Student: The design is an antibody Fv against NADH dehydrogenase from Bacillota, possibly a single domain of it.

Target: MKVSICIGSSCHLKGAKQIVEQLQSLVVGHNLKDQIELGGSFCMKNCVNGVSVTVDDKLFSVTPENAKSFFETEILKRIKDQES

Starting design: VH: EVQLLESGGGLVQPGGSLRLSCAASGFTIYDYEMSWVRQAPGKGLEWVSSIIGRGGSTYYADSVKGRFTISRDNSKNTLYLQMNSLRAEDTAVYYCARFTDSIDDDDDDGDVWGQGTTVTVSS VL: QAVLTQPASLSASPGASASLTCTLRSGSHDFIYIYYWYQQKPGSPPQYLLRYLSDSQKQQGSGVPSRFSGSKDASANAGILLISGLQSEDEADYYCMITGEYDDVFGGGTKLTVL

Structure prediction before any mutation:
Amino acid sequence: MKVSICIGSSCHLKGAKQIVEQLQSLVVGHNLKDQIELGGSFCMKNCVNGVSVTVDDKLFSVTPENAKSFFETEILKRIKDQES
Amino acid sequence: EVQLLESGGGLVQPGGSLRLSCAASGFTIYDYEMSWVRQAPGKGLEWVSSIIGRGGSTYYADSVKGRFTISRDNSKNTLYLQMNSLRAEDTAVYYCARFTDSIDDDDDDGDVWGQGTTVTVSS
Amino acid sequence: QAVLTQPASLSASPGASASLTCTLRSGSHDFIYIYYWYQQKPGSPPQYLLRYLSDSQKQQGSGVPSRFSGSKDASANAGILLISGLQSEDEADYYCMITGEYDDVFGGGTKLTVL
Repeated sequence: MKVSICIGSSCHLKGAKQIVEQLQSLVVGHNLKDQIELGGSFCMKNCVNGVSVTVDDKLFSVTPENAKSFFETEILKRIKDQES
Repeated sequence: EVQLLESGGGLVQPGGSLRLSCAASGFTIYDYEMSWVRQAPGKGLEWVSSIIGRGGSTYYADSVKGRFTISRDNSKNTLYLQMNSLRAEDTAVYYCARFTDSIDDDDDDGDVWGQGTTVTVSS
Repeated sequence: QAVLTQPASLSASPGASASLTCTLRSGSHDFIYIYYWYQQKPGSPPQYLLRYLSDSQKQQGSGVPSRFSGSKDASANAGILLISGLQSEDEADYYCMITGEYDDVFGGGTKLTVL
């Protein structure tokens, strides 16, 4: 699973660093380092309402406030589906 | 031809106020991150403030928070910096800049800088 | 708060290469930082050179010669500006920038002298 986070200047100002730190901590806390590749990207589409994040090319808008909920619904759920 | 032209600099006493303007041409400032960056005499570059394109959120360096206000007038395609409670350490050349971080790279020029306007805060 | 450190000066001969470093002090991994580079000549505003995230995600400014390139040194947590085939017009101040937590951060700048 590849997760790319927009880290352009505007996205950093909107809290991309906090999102990266939360997602890294959640990946470690769930022992998913071998299943999830986290990386940065130049600014992507749809950066108006939050930080753009892709999960296997599916685009989301994420904030520091909802990063944990996003991880649980869009990342963990997909991993559990693959385990089935 | 993308251009940024700053104005409004001058000599002011400590505690005074100035309003800087940056007239943009060749692009629409609403679509970009627009910033103020300053350079004190003989010193390096220091970021002052940014306004995010479309969303309009504003950000400030700790050294200017509560004293400076960034704004824009999209109908005039102009960026502003309102500077209040000026101090001697605010003495600098103030640059207007357009920052680019798009993945599609539709702007081959990348970041664009104005020529600067000088602010001197002295008794 | 992120801090960028650049050496104050660097000298190199015409035709040689100069490697300008921009060392980041931060608690975060270096993959979250795009290094932006600017050239400034006396009496002039800064000019954009390039930005570098990775070999697959980088952008050269329009009209910037290909002898300018960006990279990272992960072991040193640093951005690098490489200038090959140095020419006398490359004598200038060079600044790096990253975006930190709710702020943009510039390095102190490096004065490159070509002798």

How does it sit?

Tutor: All structures and outcomes here are computed; none is measured. Numbering runs sequentially along each chain, with H: and L: marking the binder's heavy and light chains and target residues left unprefixed.

H:E33 and H:D101 hydrogen-bond to S9 and S10, while CDR-H3 pairs backbones with C43. L:I34 and L:L53 rest against hydrophobic I7 and F42, and CDR-L3 covers H12 and L13.

Student: The first round swaps H:E33, in CDR-H1, along with L:Y102, which lies against L13 and Q18. Evaluate H:E33D with L:Y102S: better binder, worse, or equivalent?

Tutor: Predicted equivalent, so the starting design remains the current lead. H:D33 only grazes the two serines, and L:S102 hardly reaches L13. The contacts don't explain why these losses are tolerated.

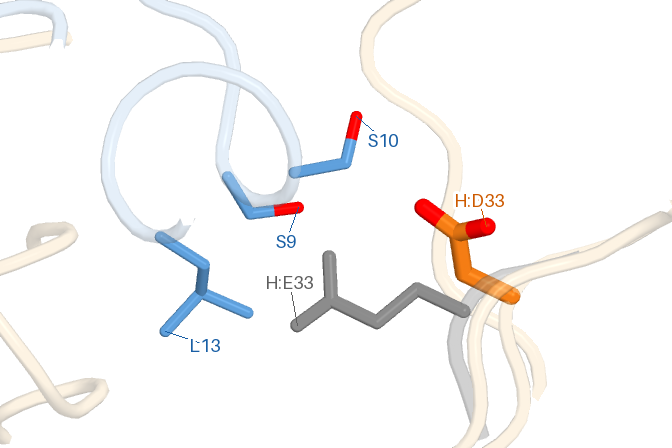
H:E33D near S9, S10 and L13, with the old side chain gray, the new one orange and target residues blue. The close-ups each come from a single predicted structure, whose polar contacts are dashed; the text goes by what most predictions agree on, which may be fewer bonds.

Student: H:G53 in CDR-H2 has no steady target contact. If the current lead acquires H:G53D, which way does binding move?

Tutor: Upward, by prediction, and this becomes the current lead. The aspartate lies against K14 and forms a salt bridge, so the gain probably comes from giving that lysine an oppositely charged partner.

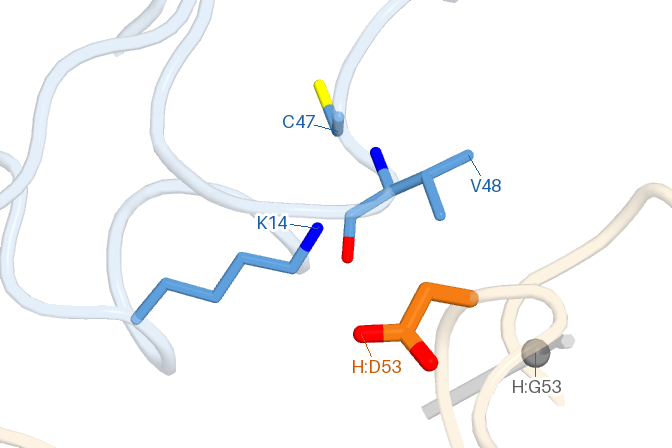
H:G53D with target K14, C47 and V48.

Student: H:E33 still hydrogen-bonds to S9 and S10. Would H:E33D alone make the binder better?

Tutor: Probably not; it is predicted to be worse. The aspartate loses touch with the target, and L:T99 and L:D104 lose their bonds to S9. A carboxylate held one carbon closer to the backbone seems poorly placed for this polar network.

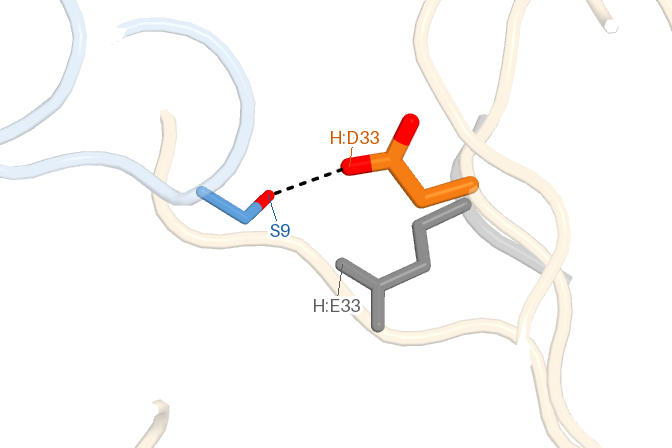
H:E33D beside target S9, with the old binder laid onto the new pose.

Student: H:D101 in CDR-H3 touches G8 and bonds to the backbones of S9, S10 and C43. Is H:D101I expected to enhance or reduce affinity?

Tutor: It is expected to reduce it sharply. The variant has no reliable placement, so its contacts are unknown. Isoleucine's side chain cannot accept hydrogen bonds from the target's backbone, which may be the problem.

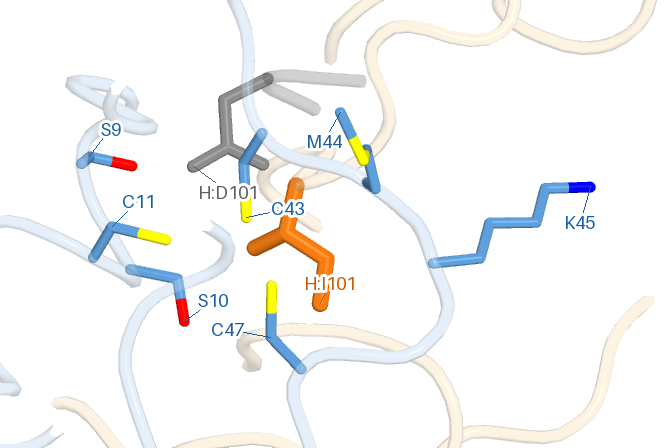
H:D101I among target residues including S9, S10 and C43.

Student: H:S102 touches K45, and L:L53 in CDR-L2 nestles against I7, G40, S41 and F42. With H:S102R and L:L53Y, would the binder hold on more firmly?

Tutor: No, less firmly, as modelled. The arginine merely brushes C43. The tyrosine keeps I7 and bonds to the G40 backbone, but gives up S41 and F42. Lost packing could explain the decline, though either swap may be responsible.

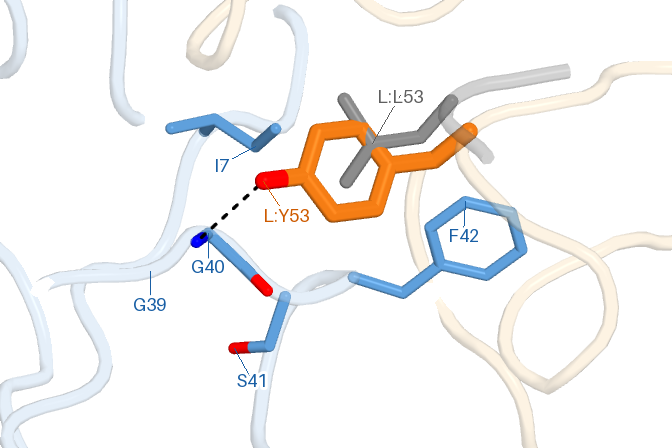
L:L53Y with target I7 and G39 through F42.

Student: H:I103 in CDR-H3 leans on F42 and M44 and pairs backbones with C43. Is the H:I103D variant predicted to bind more strongly?

Tutor: Yes, it appears to, and the swap joins the current lead. Aspartate keeps the F42 and C43 contacts but loses M44. Elsewhere, H:E33 trades its hydrogen bonds for packing against S9 and L13, and L:T99 bonds to the I7 backbone. The interface may settle differently, but no single contact explains the gain.

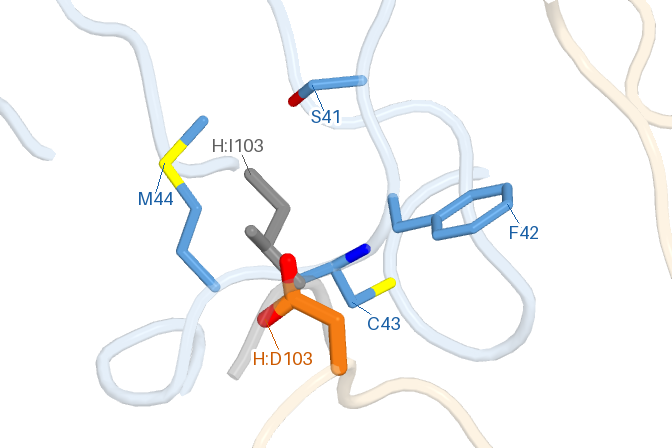
H:I103D with target S41 through M44.

Student: H:S50 in CDR-H2 skims L13, and L:D104 in CDR-L3 hydrogen-bonds to H12. Evaluate H:S50T with L:D104G: better, worse, or equivalent?

Tutor: A far worse binder, by prediction. Neither new residue holds a contact, and H:Y59 loses its bond to the L13 backbone. Removing a partner of H12 is a plausible cause, although the two swaps cannot be separated.

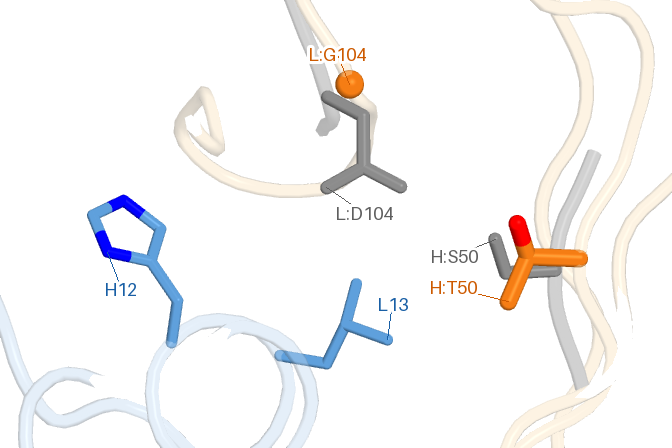
L:D104G and H:S50T with target H12 and L13.

Student: L:G100, also in CDR-L3, only just meets H12. Where would L:G100S send binding?

Tutor: Downward, the prediction says. Serine finds no lasting contact, and H:E33 and H:Y59 lose contacts with L13, despite new hydrogen bonds elsewhere. The loop may need glycine's small size or backbone freedom.

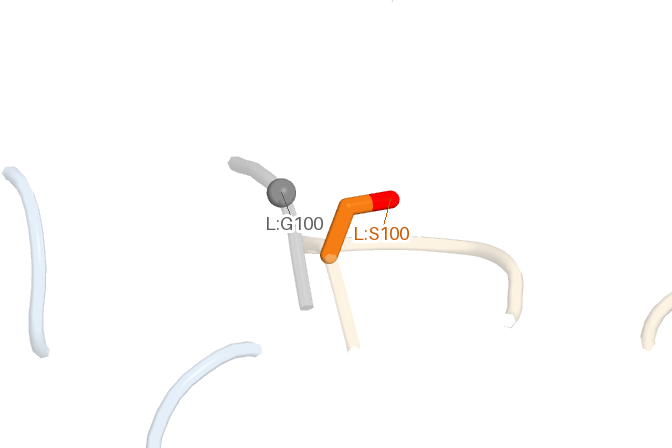
L:G100S, with no target residue near enough to draw.

Student: L:L53 still lies against I7 and G40 through F42. Would L:L53E improve the binder?

Tutor: Probably not; it looks far worse in the prediction, with no trustworthy bound arrangement. Burying a charge against I7 and F42 would likely cost glutamate its water without offering a partner in return.

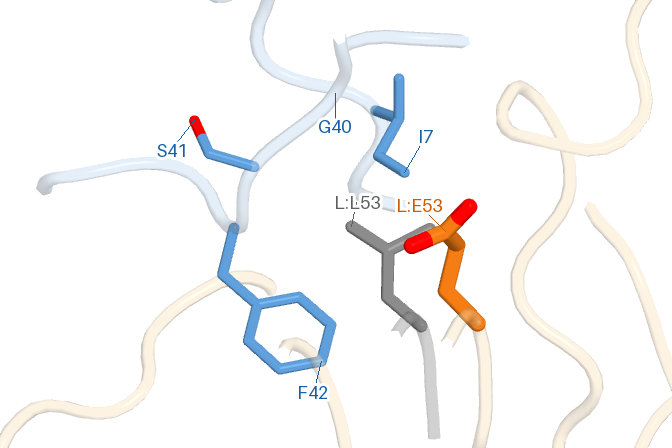
L:L53E with target I7, G40, S41 and F42.

Student: H:I52 in CDR-H2 touches L13 and K14. Should we expect H:I52F to enhance or reduce affinity?

Tutor: The expectation is reduced affinity. Phenylalanine keeps L13 but exchanges K14 for S9, while H:E33 and H:Y59 lose contacts with L13. The larger ring may disturb its neighbours' fit, even though H:E33 and H:D53 gain bonds to the serines.

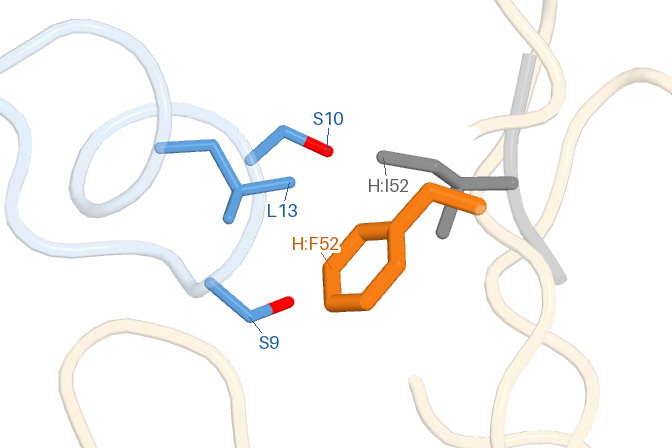
H:I52F near target S9, S10 and L13, with the old binder laid onto the new pose.

Student: L:I34 in CDR-L1 sits against I7 and F42. Would L:I34F give a firmer hold?

Tutor: No, the modelled hold is much weaker, and no dependable pose emerges. Both residues are hydrophobic, so shape probably matters: a rigid ring may not fit where isoleucine does.

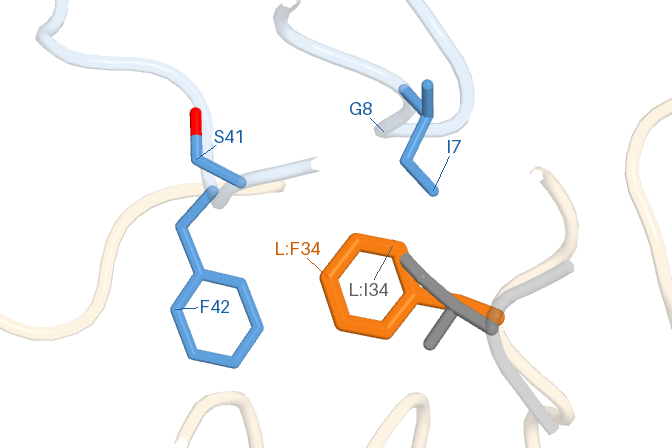
L:I34F with target I7, G8, S41 and F42.

Student: In the current lead, H:D101 simply rests on C43. Is H:D101I predicted to bind more strongly in this setting?

Tutor: No, it appears to bind more weakly. Isoleucine makes only glancing contact with S9, S10, C43 and M44, and L:S28 loses a bond to K17. In both backgrounds, a branched hydrophobe seems ill suited to this polar stretch of backbone.

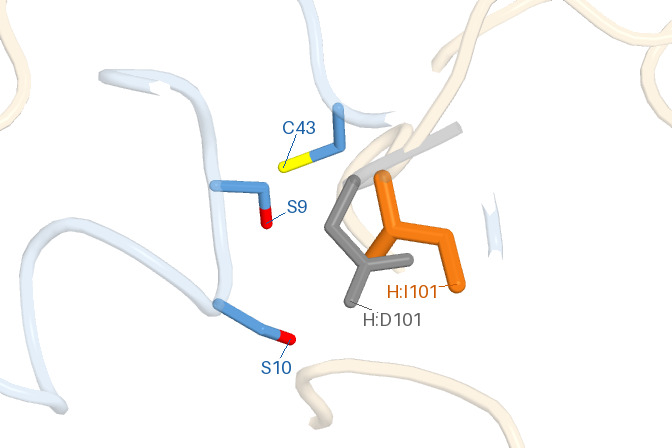
H:D101I with target S9, S10 and C43.

Student: H:E33 now lies against S9 and L13. Evaluate H:E33D here: better, worse, or equivalent?

Tutor: Predicted worse. Aspartate bonds to S10 but gives up that packing, and L:S28 again loses its K17 bond, though other light-chain contacts form. One hydrogen bond apparently does not make up for the poorer fit.

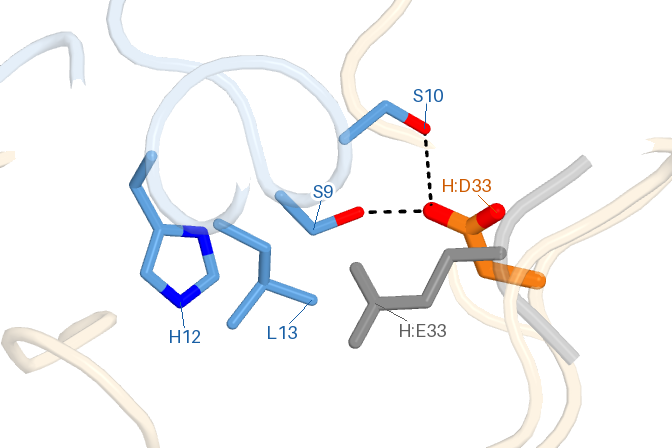
H:E33D with target S9, S10, H12 and L13.

Student: Back to L:G100 and its faint contact with H12. If the current lead takes L:G100L, which way does binding go?

Tutor: Steeply downward, as computed. Leucine makes no stable contact, and the same L13 contacts disappear as with serine. The bigger side chain does more harm, which suggests the loop has little room here.

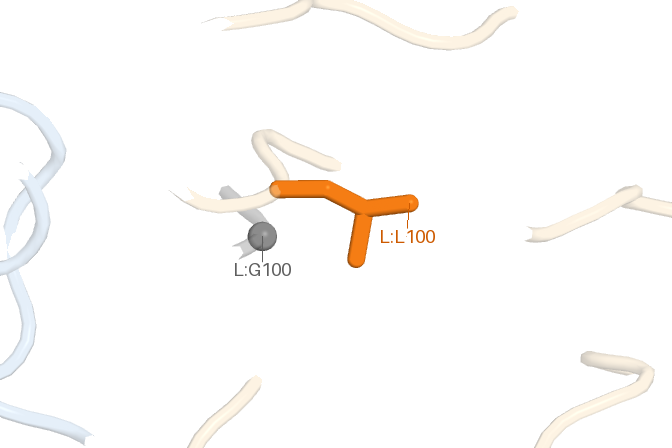
L:G100L, with no target residue within drawing range.

Student: H:E33 still touches S9 and L13, while H:S102 now grazes C43. Would H:E33V with H:S102K make the binder better?

Tutor: Probably, yes; the prediction improves, and both swaps enter the current lead. Valine sits against S10 and L13, lysine only grazes C43, and H:D53 gains a bond to S10. A compact nonpolar group plausibly suits L13, but neither swap can take the credit alone.

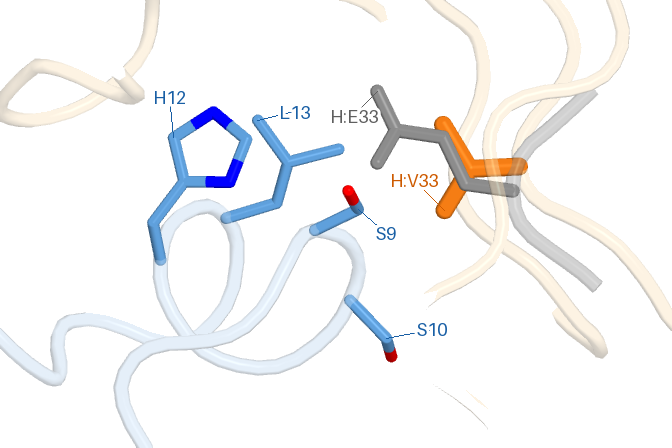
H:E33V with target S9, S10, H12 and L13.

Student: L:D103 in CDR-L3 bonds to H12 through its own backbone. Is L:L103's arrival, the swap L:D103L, expected to enhance or reduce affinity?

Tutor: It is expected to reduce it greatly. Leucine scarcely reaches L13, and both this position and L:D104 lose their bonds to H12, despite gains at F42 and S9. The aspartate may hold the loop in the shape that H12 needs.

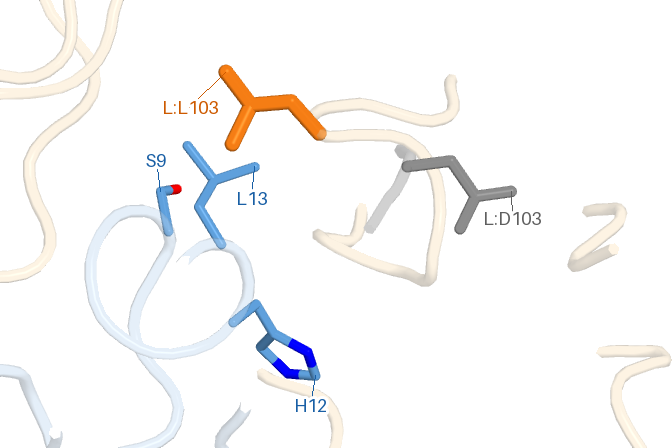
L:D103L with target S9, H12 and L13.

Student: H:D101 now touches G8 and bonds to the S9 and C43 backbones, while H:D104 lies against K45. With H:D101N and H:D104W, would the grip be firmer?

Tutor: No, the predicted grip is far weaker, and the pose is too uncertain to read. The pair removes two negative charges from CDR-H3 and adds a bulky ring; either could matter.

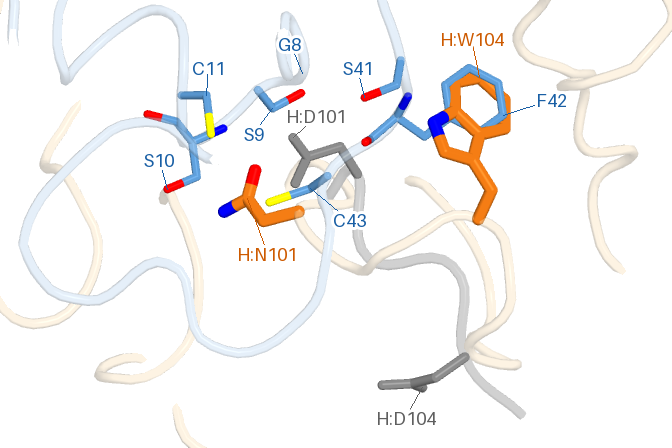
H:D101N and H:D104W near target G8 through C11 and S41 through C43, with the variant laid onto the earlier design's pose.

Student: Which design comes out best overall?

Tutor: The one carrying H:E33V, H:G53D, H:S102K and H:I103D. It is predicted to be far better than the start, with moderate confidence in its interface.

Its sequence: VH: EVQLLESGGGLVQPGGSLRLSCAASGFTIYDYVMSWVRQAPGKGLEWVSSIIDRGGSTYYADSVKGRFTISRDNSKNTLYLQMNSLRAEDTAVYYCARFTDKDDDDDDDGDVWGQGTTVTVSS VL: QAVLTQPASLSASPGASASLTCTLRSGSHDFIYIYYWYQQKPGSPPQYLLRYLSDSQKQQGSGVPSRFSGSKDASANAGILLISGLQSEDEADYYCMITGEYDDVFGGGTKLTVL

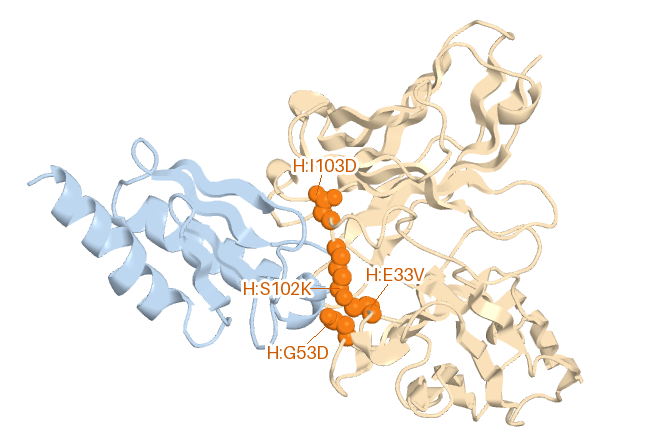
The whole final complex, with the target pale blue, the binder pale orange and side chains that differ from the start as orange spheres.

Student: So what does this target want from a binder?

Tutor: At the hydrophobic patch around I7 and F42, the predictions favor medium aliphatic side chains, L:I34 and L:L53. They disfavor a ring at the first and a negative charge at the second.

Around H12 and L13, they favor keeping CDR-L3 intact, with glycine at L:G100 and with L:D103 and L:D104 bonding to H12. On the heavy-chain side of L13, they prefer H:I52 to phenylalanine, and favor H:V33, at least alongside H:K102; aspartate in place of H:E33 brings no gain.

They also favor three heavy-chain aspartates: H:D53 near S10 and K14, H:D101 against the S9 and C43 backbones, and H:D103, whose advantage the contacts leave unexplained. What they most consistently disfavor is added hydrophobic bulk in the loops that meet S9, H12 and C43.